# Mutations in an antibody Fv designed against human MPRIP

Target, human myosin phosphatase Rho-interacting protein (MPRIP): KPIYGGWLLLAPDGTDFDNPVHRSRKWQRRFFILYEHGLLRYALDEMPTTLPQGTINMNQCTDVVDGEGRTGQKFSLCILTPEKEHFIRAETKEIVSGWLEMLMVYPR

Starting Fv, numbered sequentially along each chain: VH: EVQLVESGGGLVQPGRSLRLSCAASGFTFSSYAMHWVRQAPGKGLEWVSTISGSGYETYYADSVEGRFTISRDNAKNSLYLQMNSLRAEDTAVYYCAKDYPIDMGYFDSWGQGTLVTVSS VL: DIQMTQSPSSLSASVGDRVTITCRASQSIWSQLAWYQQKPGKAPKLLIYAASTLQSGVPSRFSGSGSGTDFTLTISSLQPEDVATYYCQQIDYFPLTFGQGTKVEIK

Computed backbone of the complex, before any changes:
Amino acid sequence: KPIYGGWLLLAPDGTDFDNPVHRSRKWQRRFFILYEHGLLRYALDEMPTTLPQGTINMNQCTDVVDGEGRTGQKFSLCILTPEKEHFIRAETKEIVSGWLEMLMVYPR
Amino acid sequence: EVQLVESGGGLVQPGRSLRLSCAASGFTFSSYAMHWVRQAPGKGLEWVSTISGSGYETYYADSVEGRFTISRDNAKNSLYLQMNSLRAEDTAVYYCAKDYPIDMGYFDSWGQGTLVTVSS
Amino acid sequence: DIQMTQSPSSLSASVGDRVTITCRASQSIWSQLAWYQQKPGKAPKLLIYAASTLQSGVPSRFSGSGSGTDFTLTISSLQPEDVATYYCQQIDYFPLTFGQGTKVEIK
């Protein structure tokens, strides 16, 4: 059922990168699991049974785009949904590229 | 059991340098961000610096940026703080702290501290 | 930088008393707050993270509440071993910042 996973940094809910104060907000380390039916969940550790801190419904995703322009951070992605934008980033290009490949199948 | 042991503190004159070390054991060192936090005698806690588990990201308090360098050697399970151009206001007990996995910044394990005194 | 202001700076209470310490952030930090206990001559110990979650091994008489800018640490029944200085810390923004500390003593 899980098809991809790994540690990423997630911008906290409510972060507005147009607000200069928010640019210094600390990103949150979360373990992400992508399930085959489009549920992207994140939690405090890698165990699938850990209660998730949140989820992103990739079936509602309208785009996955490079995040550097918005976030100022290398290796970041913006996951766009009708309700809000989600920003993730990885420590290396290889990690973010793998995630982009897995996530790009969802936008229409 | 997590253990963090700081060393390298001592008495130094202003303008000189010191290098602090922190030996870590009891956890997978490379998986965790590590921190330095200091406490001047009789005063509160002040965050100094953070380094990510991989070492690629570093952060510094304004009071030390440009003078202090945090580093780690994951093969030796060791964290370092190179302190250059020391000032009297750098006098403090320096603690090595381990990050909690959920967010960078919750310090779930601390060393015993090493005293740095900067005085003429 | 986010300023963290604790109140009171010190307090003196009897064993068994309910003790409340407050911490105010200069702007919203959502729930990104920790409380630490520090006994004289010792390193700080994490009590509460994410504003209200008790760290493993911490007695249940400790609790945390609040979100946004106003946070509270409560000791429901003060014990002799709780004599210490308590610090709040925000972790939402770099630089990470602590409150000034609250010293708790027994009458």

All structures and effects on binding were computed, not measured, with each outcome reflecting how a predicted interface was rated.

## 1. VH S52Y

VH S52Y, in CDR-H2, pushed predicted binding downward, and the starting design remained the incumbent. Neither design could be placed reliably on the target, so no contact explained why the larger side chain fared worse.

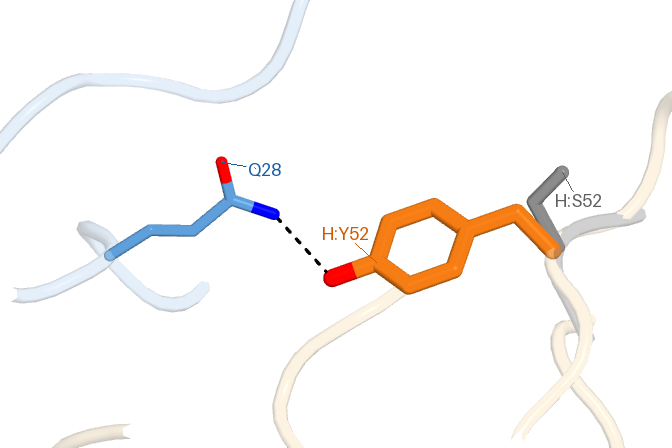
VH S52Y near target Gln28, with the old binder laid onto the new pose, the old side chain in gray, the new one in orange and the target in blue. These views use one predicted model apiece and draw its polar contacts as dashes; the text goes by what most predictions agree on, which may be fewer bonds.

## 2. VL F94M

Modelled with the target, the CDR-L3 mutant VL F94M appeared to be a weaker binder and was set aside. Its placement was also uncertain, leaving the cost of exchanging an aromatic ring for a flexible thioether unexplained.

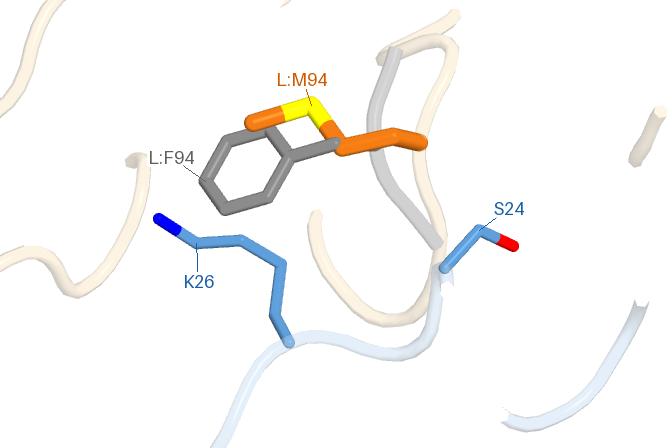
VL F94M with target Ser24 and Lys26.

## 3. VL F94W

Carrying VL F94W, the Fv was predicted to bind more strongly, and it became the incumbent. The complex now had a well-defined arrangement, in which VL Trp94 lay against target Lys26 and made a backbone-to-backbone hydrogen bond with target Ser24. The order of tryptophan, then phenylalanine, then methionine suggested that a broad aromatic face suited the aliphatic stretch of the lysine.

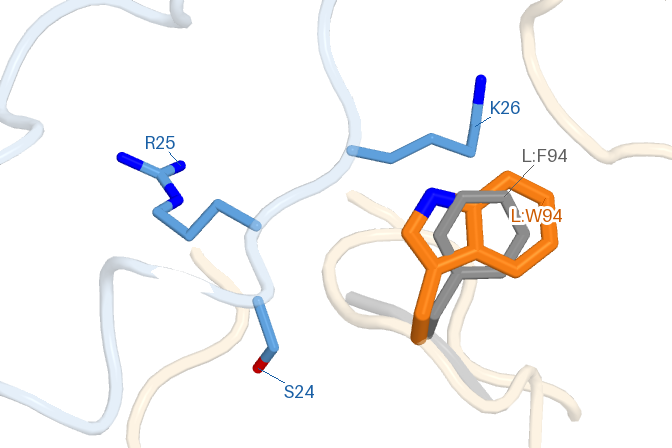
VL F94W with target Ser24, Arg25 and Lys26.

## 4. VH S54Y, VH Y56R and VL I91F

Modelling VH S54Y, VH Y56R and VL I91F together suggested poorer binding, so the incumbent stood. In CDR-H2, Tyr54 lost the hydrogen bond that serine had made to target Glu91, while Arg56 kept the packing against Glu91 and added a salt bridge. VL Phe91, like isoleucine, only grazed target Lys26.

A hydrogen bond from the VH Pro101 backbone to target Arg29 appeared, and that from the VH Met104 backbone to Lys26 disappeared. Losing the serine may have outweighed the new salt bridge, but the mutations were not separated.

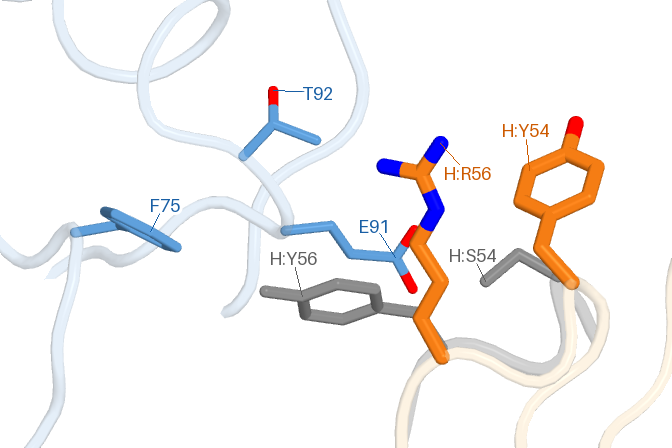
VH Y56R and VH S54Y with target Phe75, Glu91 and Thr92.

## 5. VL W30E, D92V and Y93N

For the mutant combining VL W30E, D92V and Y93N, computed binding was worse, and none of these was kept. In CDR-L1, Trp30 had rested against target Arg25, whereas Glu30 found no lasting partner. In CDR-L3, Val92 retained the backbone hydrogen bond with target Lys26 but lost the aspartate's salt bridge to Arg25. Asn93 still contacted target Ser24 and Arg25 and hydrogen-bonded to the serine, but gave up the tyrosine's reach to target Val21 and His22.

Elsewhere, VH Met104 packed against target Leu44 and VL Leu96 against Lys26, while VH Asp103 approached the like-charged target Glu91. The loss of aromatic cover and charge pairing around Arg25 was a plausible cause of the decline.

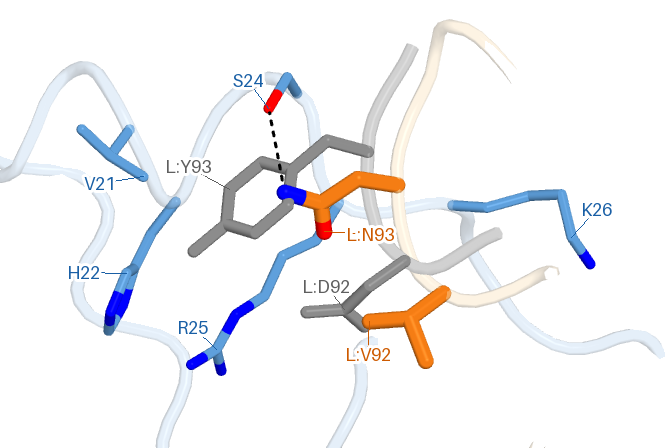
VL Y93N and VL D92V with target Val21, His22, Ser24, Arg25 and Lys26.

## 6. VH Y56L, VL Q32H and VL I91Y

Together, VH Y56L, VL Q32H and VL I91Y moved predicted binding upward, and all three were carried forward with VL Trp94. VH Leu56 packed against target Glu91 as tyrosine had. VL His32 brushed target Arg25 in addition to Gln28, and VL Tyr91 stayed at the edge of target Lys26. VH Glu57 gained packing with Glu91, while the VH Met104 backbone lost its hydrogen bond to Lys26. These small shifts neither explained the gain clearly nor singled out a mutation.

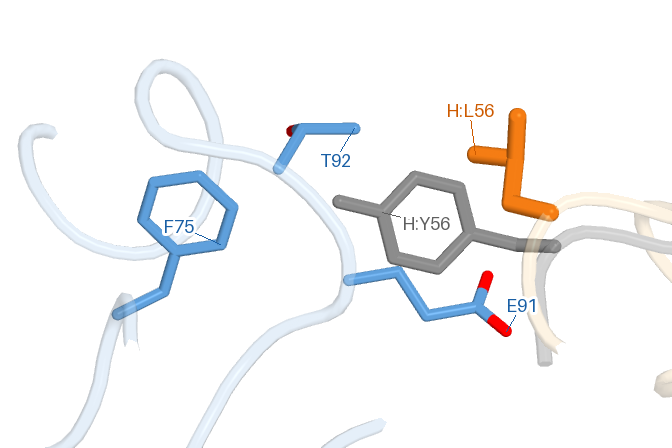
VH Y56L with target Phe75, Glu91 and Thr92.

## 7. VH L56H

In the modelled complex, the VH L56H mutant seemed about equal to the incumbent as a binder, and leucine was retained. Histidine leaned on target Thr92 instead of Glu91. VH Ser52 lost its hydrogen bond to Glu91, VH Asp103 drew near that same carboxylate, and VL Tyr93 lost its packing with target Val21 and Ser24. The contacts looked poorer and did not account for the level outcome.

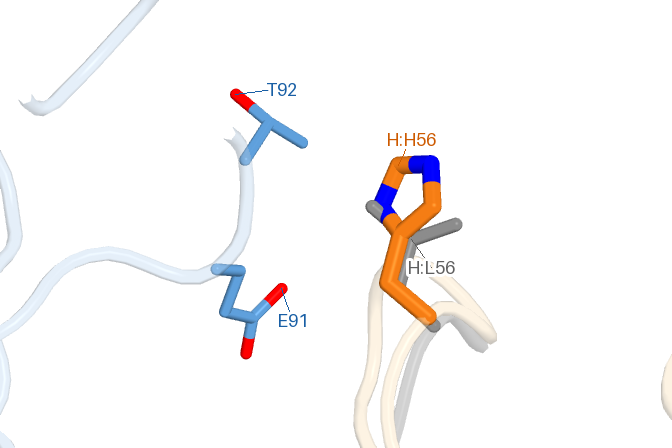
VH L56H with target Glu91 and Thr92.

## 8. VH S54D, VH L56Y and VL H32Q

With VH S54D, VH L56Y and VL H32Q, the Fv was expected to be a far weaker binder than the incumbent, which was kept. The mutant no longer had a reliable position on the target. Previously, VH Ser54 had hydrogen-bonded to target Glu91, VH Leu56 had packed against it, and VL His32 had lightly touched target Arg25 and Gln28.

Because VH Tyr56 and VL Gln32 had both been present in the well-defined complex of mutant 3, repulsion between VH Asp54 and Glu91 was a likely contributor, although it was not tested alone.

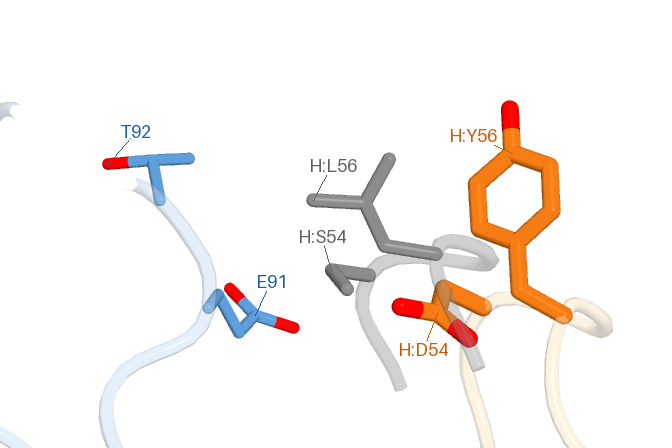
VH S54D and VH L56Y with target Glu91 and Thr92.

## 9. VH M104Q

The calculation for VH M104Q, in CDR-H3, suggested essentially unchanged binding, and methionine stayed. Methionine had only skimmed target Lys26, and glutamine added similarly marginal contact with target Arg29 and Arg30. VH Leu56 and Glu57 lost their packing with target Glu91, as did VL Tyr93 with target Ser24. The neutral amide apparently reached the basic patch without engaging it firmly.

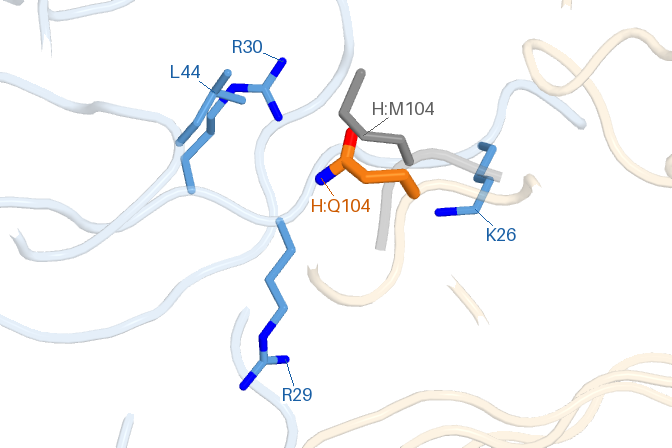
VH M104Q with target Lys26, Arg29, Arg30 and Leu44.

## 10. VL D92Q

For the VL D92Q mutant, predicted binding was far worse, and the incumbent was unchanged. VL Asp92 had formed a salt bridge with target Arg25 and a backbone hydrogen bond with target Lys26, but glutamine yielded no dependable complex. Since glutamine offers the same backbone groups, the loss probably arose from removing the negative charge, perhaps compounded by the longer side chain.

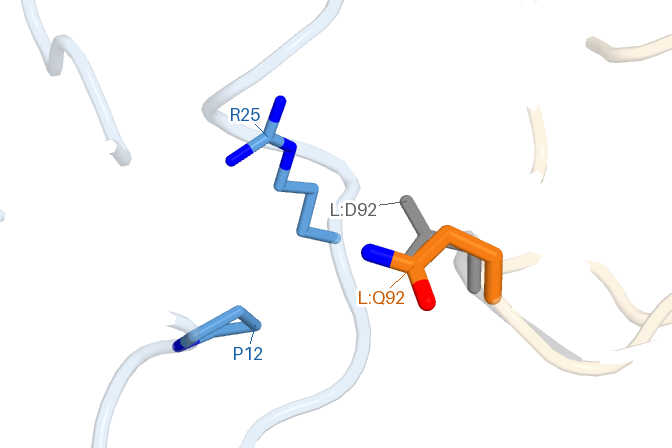
VL D92Q with target Pro12 and Arg25.

## 11. VH L56Y and VL Y93E

VH L56Y with VL Y93E drove computed binding sharply downward, and both were dropped. In the incumbent, VH Leu56 had contacted target Glu91, and VL Tyr93 had lain across target Val21, Ser24 and Arg25. The mutant could not be positioned with confidence. Glutamate presumably could not replace the ring's packing, even beside an arginine, though the return to VH Tyr56 may have contributed.

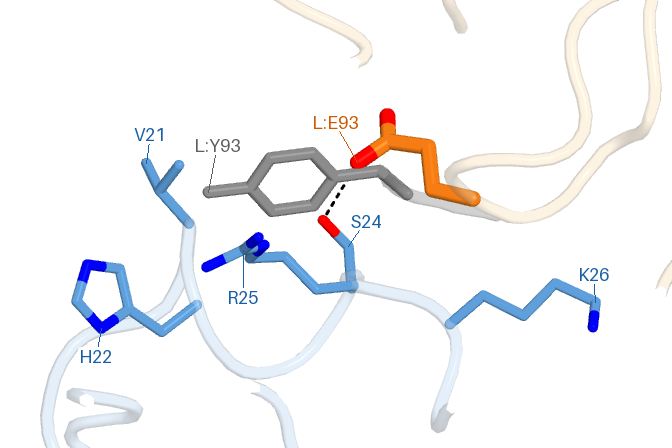
VL Y93E with target Val21, His22, Ser24, Arg25 and Lys26.

## 12. VH M104E

The VH M104E mutant, modelled in complex with the target, appeared to be a far stronger binder and became the incumbent. Where methionine had scarcely met target Lys26, glutamate formed a salt bridge with target Arg30, and neighbouring VH Asp103 gained a salt bridge with target Arg29. The similarly sized glutamine had brought no benefit here, which pointed to negative charge as the source of the gain.

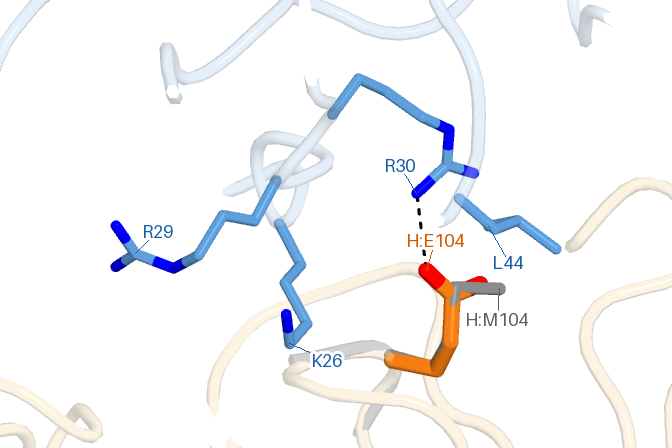
VH M104E with target Lys26, Arg29, Arg30 and Leu44.

## 13. VH E57Q

Carrying VH E57Q in CDR-H2, the Fv was predicted to bind slightly more weakly than the incumbent, so glutamate remained. VH Glu57 had formed a salt bridge with target Arg89 while lying against the like-charged target Glu91. Glutamine kept that packing without the repulsion and hydrogen-bonded to target Arg29, which VH Ile102 also came to contact.

However, the salt bridge was lost, along with hydrogen bonds from VH Ser52 to Glu91 and VH Tyr59 to Arg89. The small penalty was consistent with gains and losses nearly cancelling.

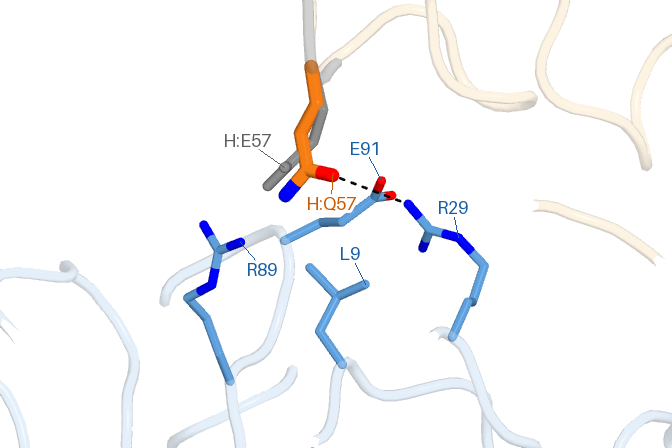
VH E57Q with target Leu9, Arg29, Arg89 and Glu91.

## 14. VH P101F

Modelling VH P101F, in CDR-H3, suggested poorer binding, and proline was retained. Both side chains packed against target Leu44, and VH Ile102 gained contact with target Arg29, so the contacts did not explain the decline. Proline's restricted backbone may have helped to hold the loop in shape.

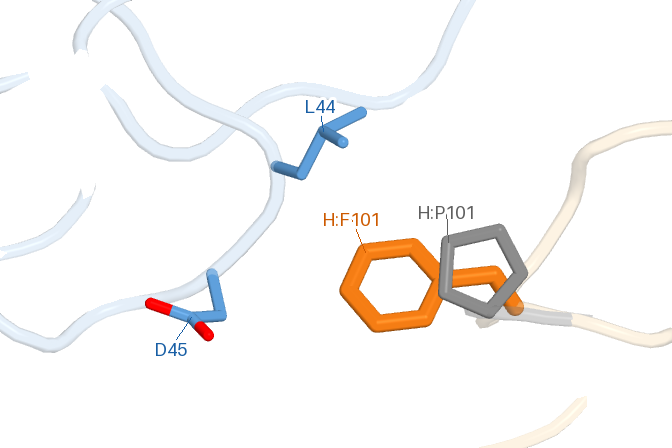
VH P101F with target Leu44 and Asp45.

## The best design and what the predictions favored

Mutant 12 ranked highest, with predicted binding far better than that of the start and a confidently modelled interface. It carried VH Y56L and M104E with VL Q32H, I91Y and F94W.

Final Fv: VH: EVQLVESGGGLVQPGRSLRLSCAASGFTFSSYAMHWVRQAPGKGLEWVSTISGSGLETYYADSVEGRFTISRDNAKNSLYLQMNSLRAEDTAVYYCAKDYPIDEGYFDSWGQGTLVTVSS VL: DIQMTQSPSSLSASVGDRVTITCRASQSIWSHLAWYQQKPGKAPKLLIYAASTLQSGVPSRFSGSGSGTDFTLTISSLQPEDVATYYCQQYDYWPLTFGQGTKVEIK

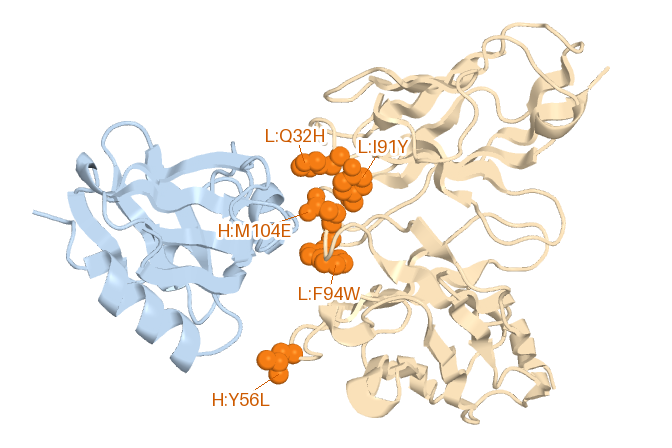
The whole final complex, with the target in pale blue, the binder in pale orange and side chains that differ from the start as orange spheres.

The predictions favored acidic side chains facing the target's basic stretch: VL Asp92 at Arg25, VH Asp103 at Lys26 and Arg29, and VH Glu104 at Arg30. They also favored aromatic packing alongside these charges, with VL Trp30 on target Arg25, VL Tyr93 across Val21, Ser24 and Arg25, and VL Trp94 on Lys26.

Around target Glu91, the preferred arrangement used small hydroxyl side chains at VH 52 and 54, with leucine or histidine about equally acceptable at VH 56. VH Glu57 and Tyr59 supplied a carboxylate and a hydrogen-bond partner for target Arg89, and proline was preferred at VH 101 beside target Leu44.

The predictions disfavored neutralizing VL Asp92 and, mildly, VH Glu57, as well as placing methionine at VL 94, tyrosine at VH 52 or phenylalanine at VH 101. Combined mutants argued, less directly, against an acidic or bulky residue at VH 54 and against glutamate in place of the rings at VL 30 and 93. Added negative charge was favored where it met a basic partner without displacing aromatic packing.